# Nanobody mutations against a ketosteroid isomerase homolog

Target, a ketosteroid isomerase homolog from Catalinimonas alkaloidigena: MMELTKKQVVAAEEALIAAMRRNDAEALDPMLHDALIFHTPDGQRVTKAMDLDAHRSGGMVVHTFEVRERHVEIVGDTAVLSFHLNGSASVFGQPMDGQFRYLRVWKWLDRRLQVIGGSFIRIE

Starting nanobody, numbered sequentially along the chain: QVQLQESGGGLVQAGGSLRLSCAASGNINSDWPMGWYRQAPGKEREFVAGISSGSTSYADSVKGRFTISRDNAKNTVYLQMNSLKPEDTAVYYCAAASPRSFLIYWGQGTQVTVSS

Predicted structure:
Amino acid sequence: MMELTKKQVVAAEEALIAAMRRNDAEALDPMLHDALIFHTPDGQRVTKAMDLDAHRSGGMVVHTFEVRERHVEIVGDTAVLSFHLNGSASVFGQPMDGQFRYLRVWKWLDRRLQVIGGSFIRIE
Amino acid sequence: QVQLQESGGGLVQAGGSLRLSCAASGNINSDWPMGWYRQAPGKEREFVAGISSGSTSYADSVKGRFTISRDNAKNTVYLQMNSLKPEDTAVYYCAAASPRSFLIYWGQGTQVTVSS
């Protein structure tokens, strides 16, 4: 494999956020590794299947997913991202908003970047 | 770990009634919006009913027939299904949405079968 670059990682992250905004589970599927685990501000462990189910449900309508302060560190075939996300959405018809600090880990596997883990915290 | 457990599904004749329950555990409390979704074979999962802070909402296909309610003391949400039709046949899923993360957490589902 050629050396992993920040441009590749940023492009993958932007595609992921765009797919999440659309609730496009089919687009998300190849971006998420089957062994993916991430933690939520509620102390919940979330798997790829749980994440895809959330998007397939149509229970959430995204209004704003704004990413800023994105930091990328590349370690061999792995990238560690830290960024701020300002989000607003309607869930079950109820408006919700929040600001979050994300940690997301991408790994080059099977000739593509896949998310293998992460966490986010609420910073309000 | 957040957990949702549905119960009360079964076989019922058209025109009949059934009451589903969803027991919530973990950090889920009355501040979390909760709801019911259903999925018939070969179809996408669809919204049925939701409840948040006493406000309720329903899919058009079930308005007037289904009622969602919440017992905060038992941390349980109910779906009362009246005037059931064969097209209501589906696996019914309880869902909870975190006010802190926007994520939706799902139960394992309970089968409802309405015979004609």

All structures and mutation effects here were inferred from computational predictions, not measured.

## Trial 1: A95→D, P99→A, F102→P

With A95→D, P99→A and F102→P in CDR3, the nanobody was predicted to bind far worse. Originally, A95 touched target F92, the P99 backbone hydrogen-bonded to target R122, and F102 lay against target G87, M96, D97 and F100. The variant could not be placed reliably, perhaps because it added charge and removed a ring at nonpolar contacts. The starting sequence remained the working design.

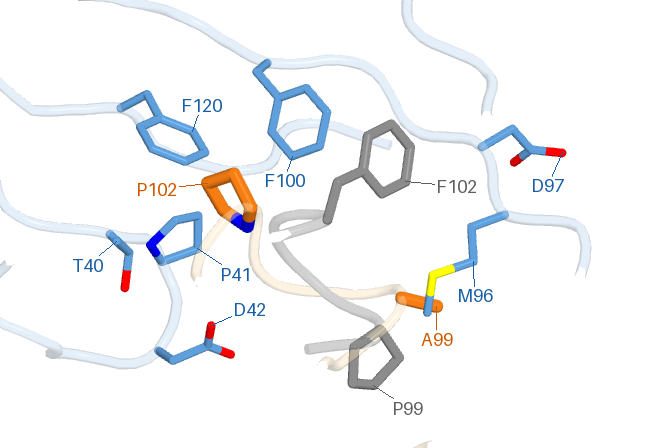
F102→P and P99→A laid onto the earlier pose near target P41, M96 and F100, with old side chains gray, new ones orange and target residues blue. Each close-up shows one of several predicted models, with close polar atoms joined by dashes; only those that persist from model to model count as bonds in the text.

## Trial 2: F102→M

F102→M strengthened the modelled interaction and was carried forward. Methionine kept the ring's partners and added target S88 and A89, suggesting that a flexible nonpolar chain fitted these strands more closely.

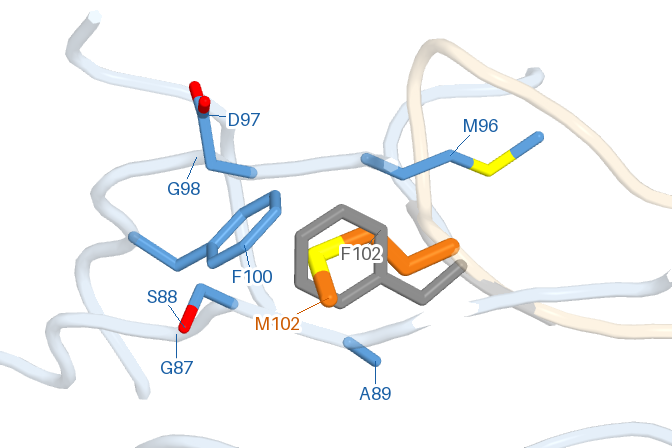
F102→M among target G87, S88, A89, M96 and F100.

## Trial 3: R100→W

The calculation disfavored R100→W in CDR3. Tryptophan rested against target P41 and R122 but lacked the hydrogen bonds R100 had made to them. Those losses, with others at binder Q1 and V2, may have outweighed the new packing.

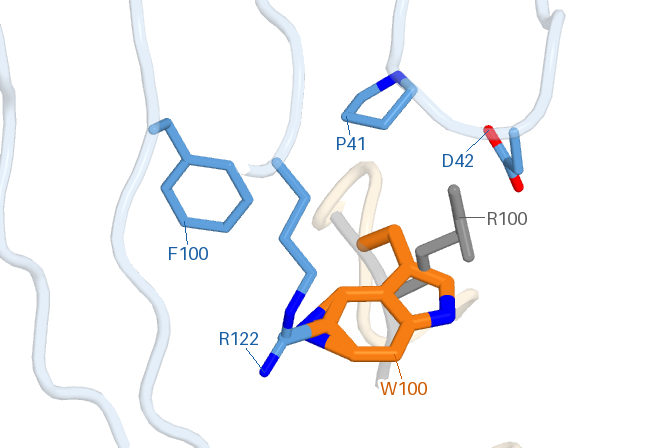
R100→W beside target P41, D42 and R122.

## Trial 4: L103→F

L103→F in CDR3 had a positive predicted effect and entered the working design. Leucine had touched target T40 and F120, whereas phenylalanine reached target F38, V46, D51 and A54. The larger ring probably better filled the space between strands and helix.

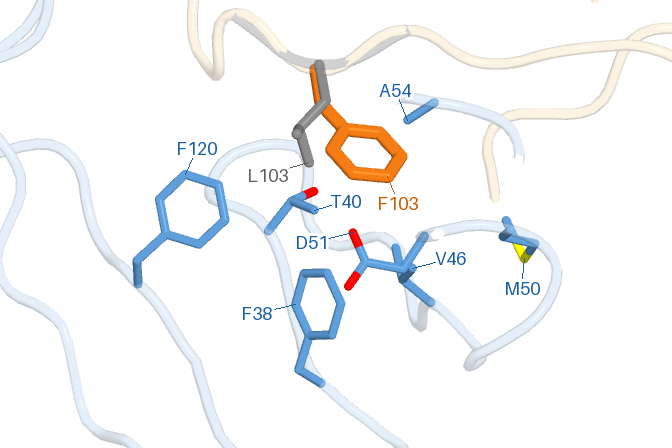
L103→F among target F38, V46, D51 and A54.

## Trial 5: A97→E

The modelled interaction became much weaker with A97→E in CDR3. Alanine had sat against target V91 and F92. Glutamate met target V91 and M96 instead, nonpolar neighbors that likely could not compensate for stripping water from its charge.

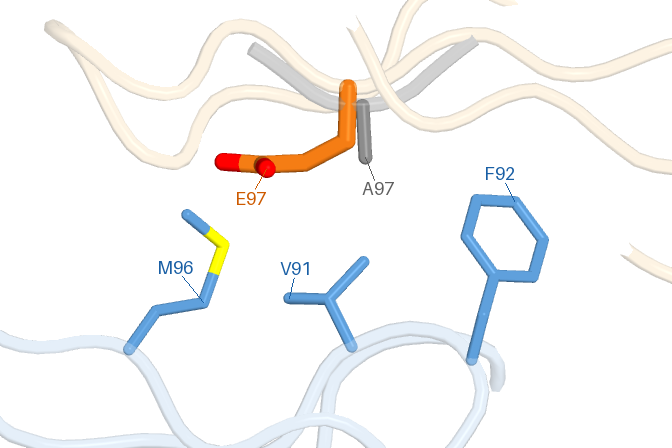
A97→E near target V91, F92 and M96.

## Trial 6: G50→S, A97→G

Together, G50→S and A97→G were favored by the calculation, and both were kept. In CDR2, serine reached target F92, where glycine had made no steady contact. G97 only grazed target V91, F92 and M96, while the binder's D31 backbone gained a hydrogen bond to target Q94. Either the added contact or the extra room could have helped.

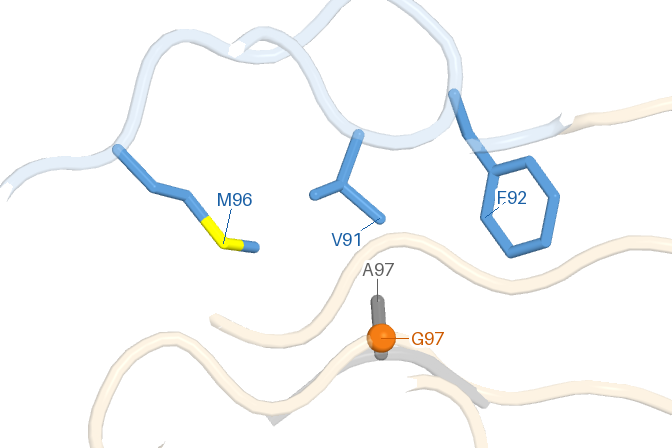
A97→G near target V91, F92 and M96.

## Trial 7: P33→L, S52→Y

Combining P33→L in CDR1 with S52→Y in CDR2 had a negative predicted effect. Leucine retained proline's contacts with target F92, Q94 and M96 but lost V91, and tyrosine touched target Q94 as serine had. Hydrogen bonds from binder D31 and S101 were lost, hinting that the loops had shifted.

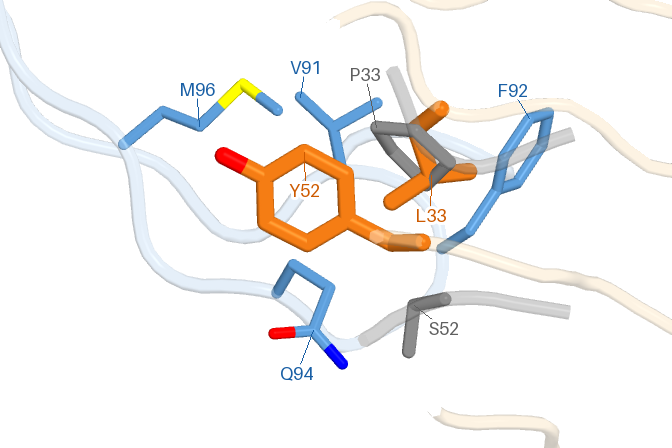
P33→L and S52→Y beside target V91, F92, Q94 and M96.

## Trial 8: S50→A, S98→N, Y105→T

The variant carrying S50→A, S98→N and Y105→T was predicted to bind worse. A50 scarcely reached target F92, though N98 preserved the hydrogen bond to target D42. At the end of CDR3, Y105 had hydrogen-bonded to target T40 and D42; threonine bonded to target Q44 instead. Its shorter reach was one plausible cost.

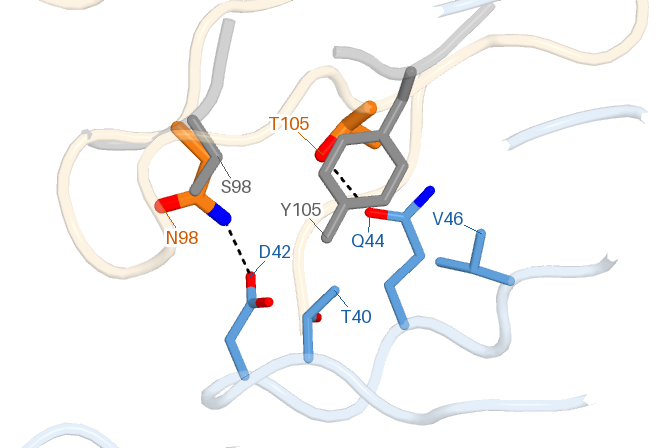
Y105→T and S98→N near target T40, D42 and Q44.

## Trial 9: P33→L

On its own, P33→L weakened the modelled interaction. Both residues touched target V91, F92, Q94 and M96, so direct contacts did not explain the result. The D31 backbone again lost its bond to target Q94, suggesting that proline's rigid ring helped shape CDR1.

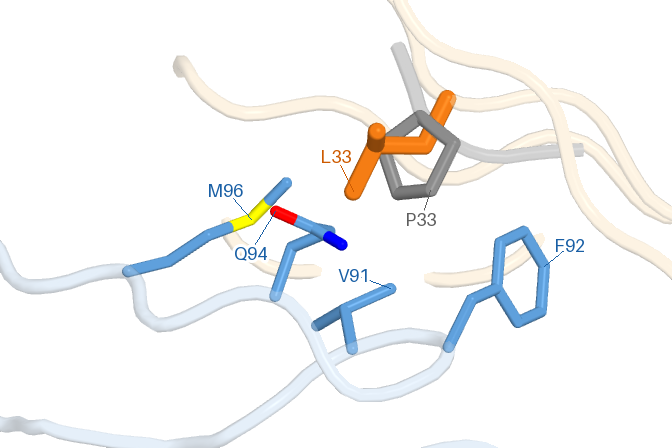
P33→L against target V91, F92, Q94 and M96.

## Trial 10: P33→L, S50→G

P33→L with the reversion S50→G was disfavored by the calculation. Leucine kept proline's partners, while glycine gave up serine's contact with target F92. Since P33→L was already unfavorable alone, serine's contribution remained unresolved.

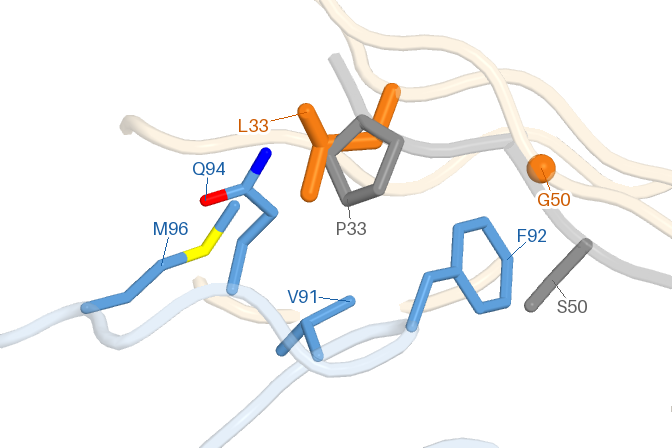
P33→L and S50→G near target V91, F92, Q94 and M96.

## Trial 11: P99→D, M102→W

Predicted binding fell sharply with P99→D and M102→W. Aspartate still touched target M96, but lost the backbone bond to target R122 and sat near the like charge of target D42. Tryptophan extended to target F65 and L85. Charge repulsion, a looser loop or excess bulk could each have offset that wider reach.

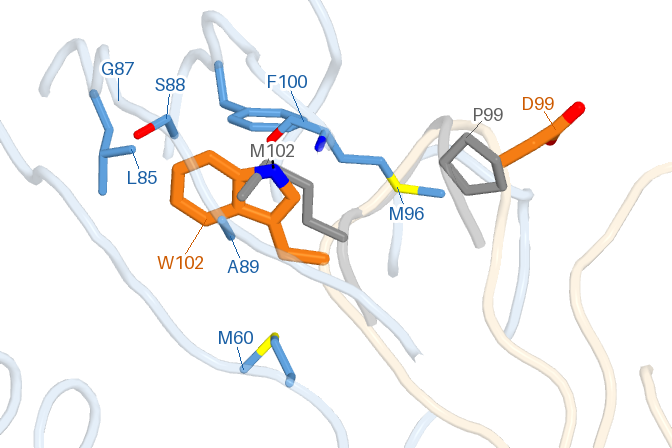
M102→W and P99→D near target L85, A89, M96 and F100.

## Trial 12: D31→W, S50→K, F103→T

D31→W, S50→K and F103→T left predicted binding about the same and were not adopted. In CDR1, W31 lost the backbone bond to target Q94. K50 still touched target F92, and T103 traded the ring's packing for a glancing contact with target T40. A new salt bridge from binder framework R45 to target D53 may have compensated.

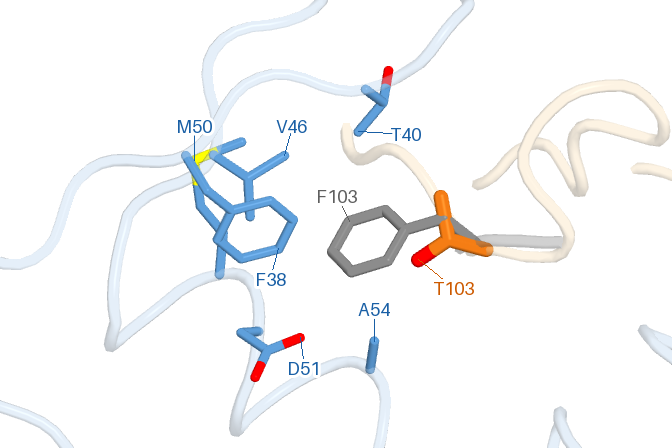
F103→T near target F38, T40, V46 and A54.

## Trial 13: P33→S, R100→V

The predicted effect of P33→S with R100→V was strongly negative. Of proline's partners, serine kept only target F92. Valine preserved the backbone bond to target R122, but its side chain could not replace arginine's bond to the target P41 backbone. Both losses may have contributed.

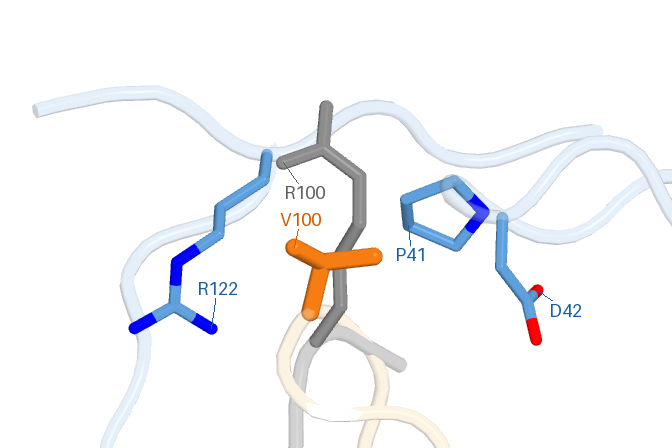
R100→V beside target P41, D42 and R122.

## Trial 14: S52→Y, G54→S, I104→P

The modelled interaction grew stronger with S52→Y, G54→S and I104→P, and all three joined the working design. In CDR2, Y52 stayed against target Q94, and position 54 still had no steady partner. In CDR3, proline kept target A54 and F92 while exchanging G59 and V91 for M60. Binder F103 also gained target T40, and binder W106 gained target F92. Proline may have settled its neighbors, but its effect was not isolated.

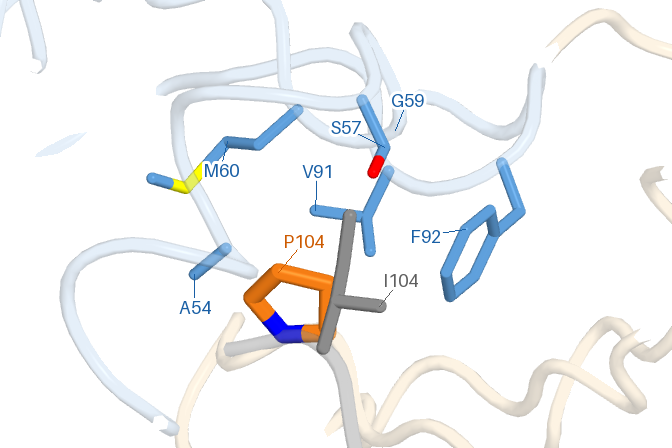
I104→P among target A54, G59, M60, V91 and F92.

## Trial 15: P33→A

P33→A was predicted to worsen binding. Alanine kept target Q94 but lost M96, and binder M102 and F103 lost target A89 and T40, respectively. With larger and smaller replacements both disfavored, proline's shape seemed more important than its size.

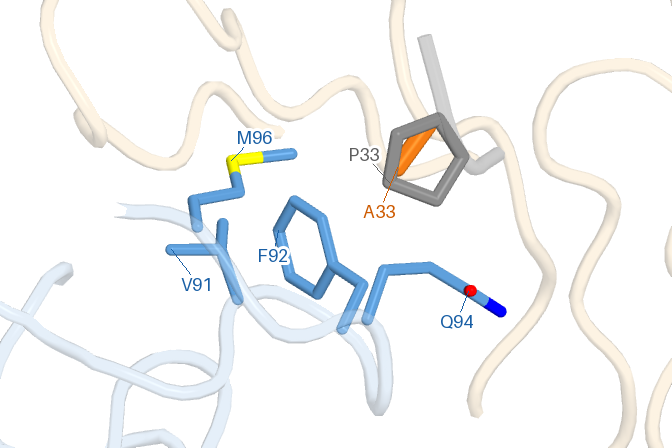
P33→A near target F92, Q94 and M96.

## Trial 16: A95→N

The calculation disfavored A95→N at the base of CDR3. Both residues touched target F92, but binder R100, M102 and F103 each lost some packing. A larger, polar group beside that ring may have nudged the loop.

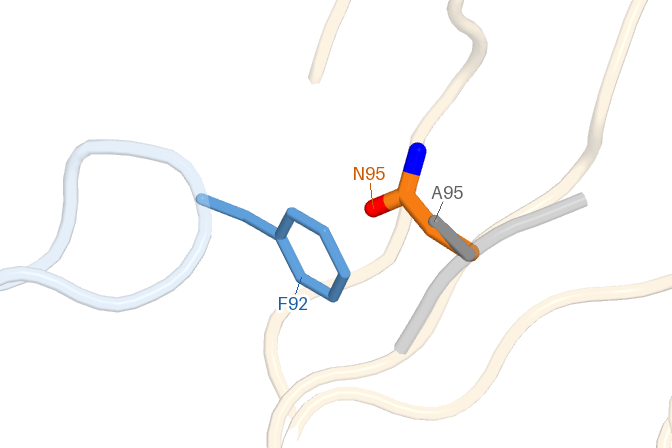
A95→N beside target F92.

## Trial 17: P33→Q

P33→Q made the modelled interaction far weaker. Glutamine kept target Q94 and hydrogen-bonded to the target F92 backbone, but both it and binder P99 lost target M96. The new bond apparently could not replace proline's fit and rigidity.

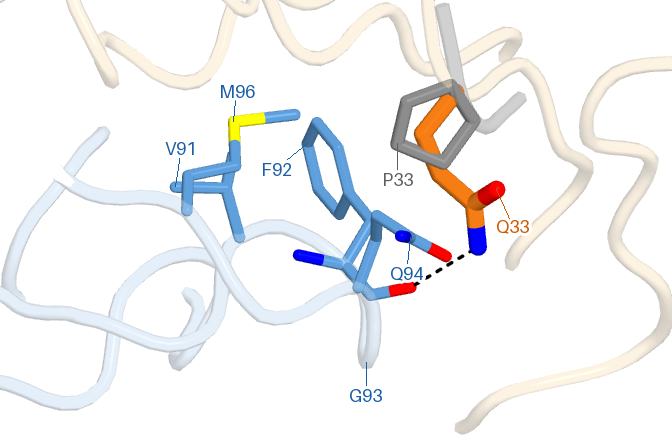
P33→Q near target F92, Q94 and M96.

## Trial 18: N27→K, S98→R

With N27→K and S98→R, the design was predicted to bind much worse. N27 in CDR1 had only brushed target D42, while S98 hydrogen-bonded to it. No reliable pose emerged, although both new charges were opposite to that aspartate's. Arginine may have been too large for serine's place.

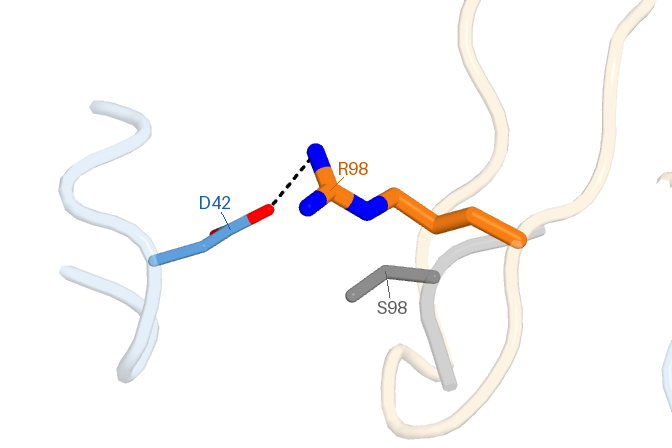
S98→R beside target D42.

## Trial 19: G97→K, F103→V

G97→K with F103→V was heavily disfavored by the calculation. G97 had skimmed target V91, F92 and M96, and F103 had rested on target F38, T40, V46 and A54. The variant's placement was too uncertain to assign contacts. Lysine possibly repeated glutamate's problem of a long, charged chain in nonpolar surroundings, though valine may also have cost packing.

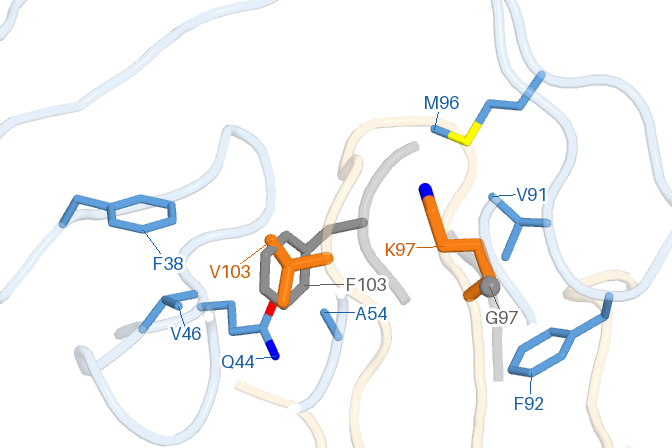
F103→V and G97→K near target F38, V46, V91 and F92.

## The final design and what the predictions favor

The best design came from trial 14 and was predicted to bind far better than the start. It carried G50→S, S52→Y, G54→S, A97→G, F102→M, L103→F and I104→P.

Final sequence: QVQLQESGGGLVQAGGSLRLSCAASGNINSDWPMGWYRQAPGKEREFVASIYSSSTSYADSVKGRFTISRDNAKNTVYLQMNSLKPEDTAVYYCAAGSPRSMFPYWGQGTQVTVSS

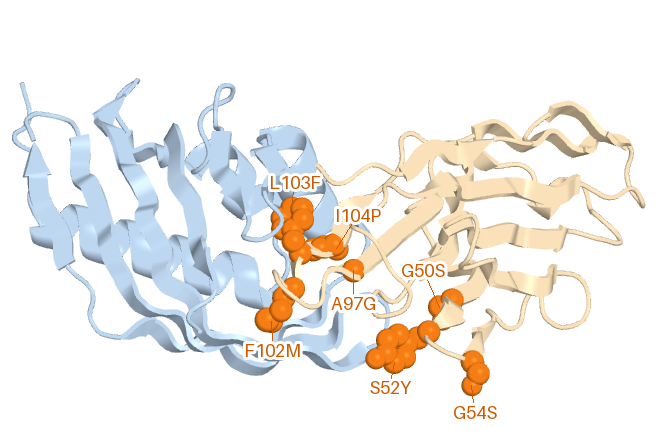
The final complex, with the target pale blue, the binder pale orange and side chains that differ from the start as orange spheres.

CDR3 carried most of the modelled interface. The clearest preferences were flexible, nonpolar M102 against target A89, M96 and F100, and aromatic F103 against target F38, V46 and A54, although T103 was tolerated in one combination. Binder S98, S101 and Y105 offered hydroxyl groups to target D42, while R100 hydrogen-bonded to target P41 and R122.

Around target V91, F92 and M96, the predictions favored proline at binder position 33 and small, uncharged residues at 95 and 97. Binder S50, Y52, S54, G97 and P104 were favored only within combinations.

The predictions argued against replacing binder P33, placing larger polar or charged residues at 95 or 97, and putting tryptophan at 100. Less certainly, since other mutations accompanied them, they also disfavored arginine at 98 and aspartate at 99, both beside target D42.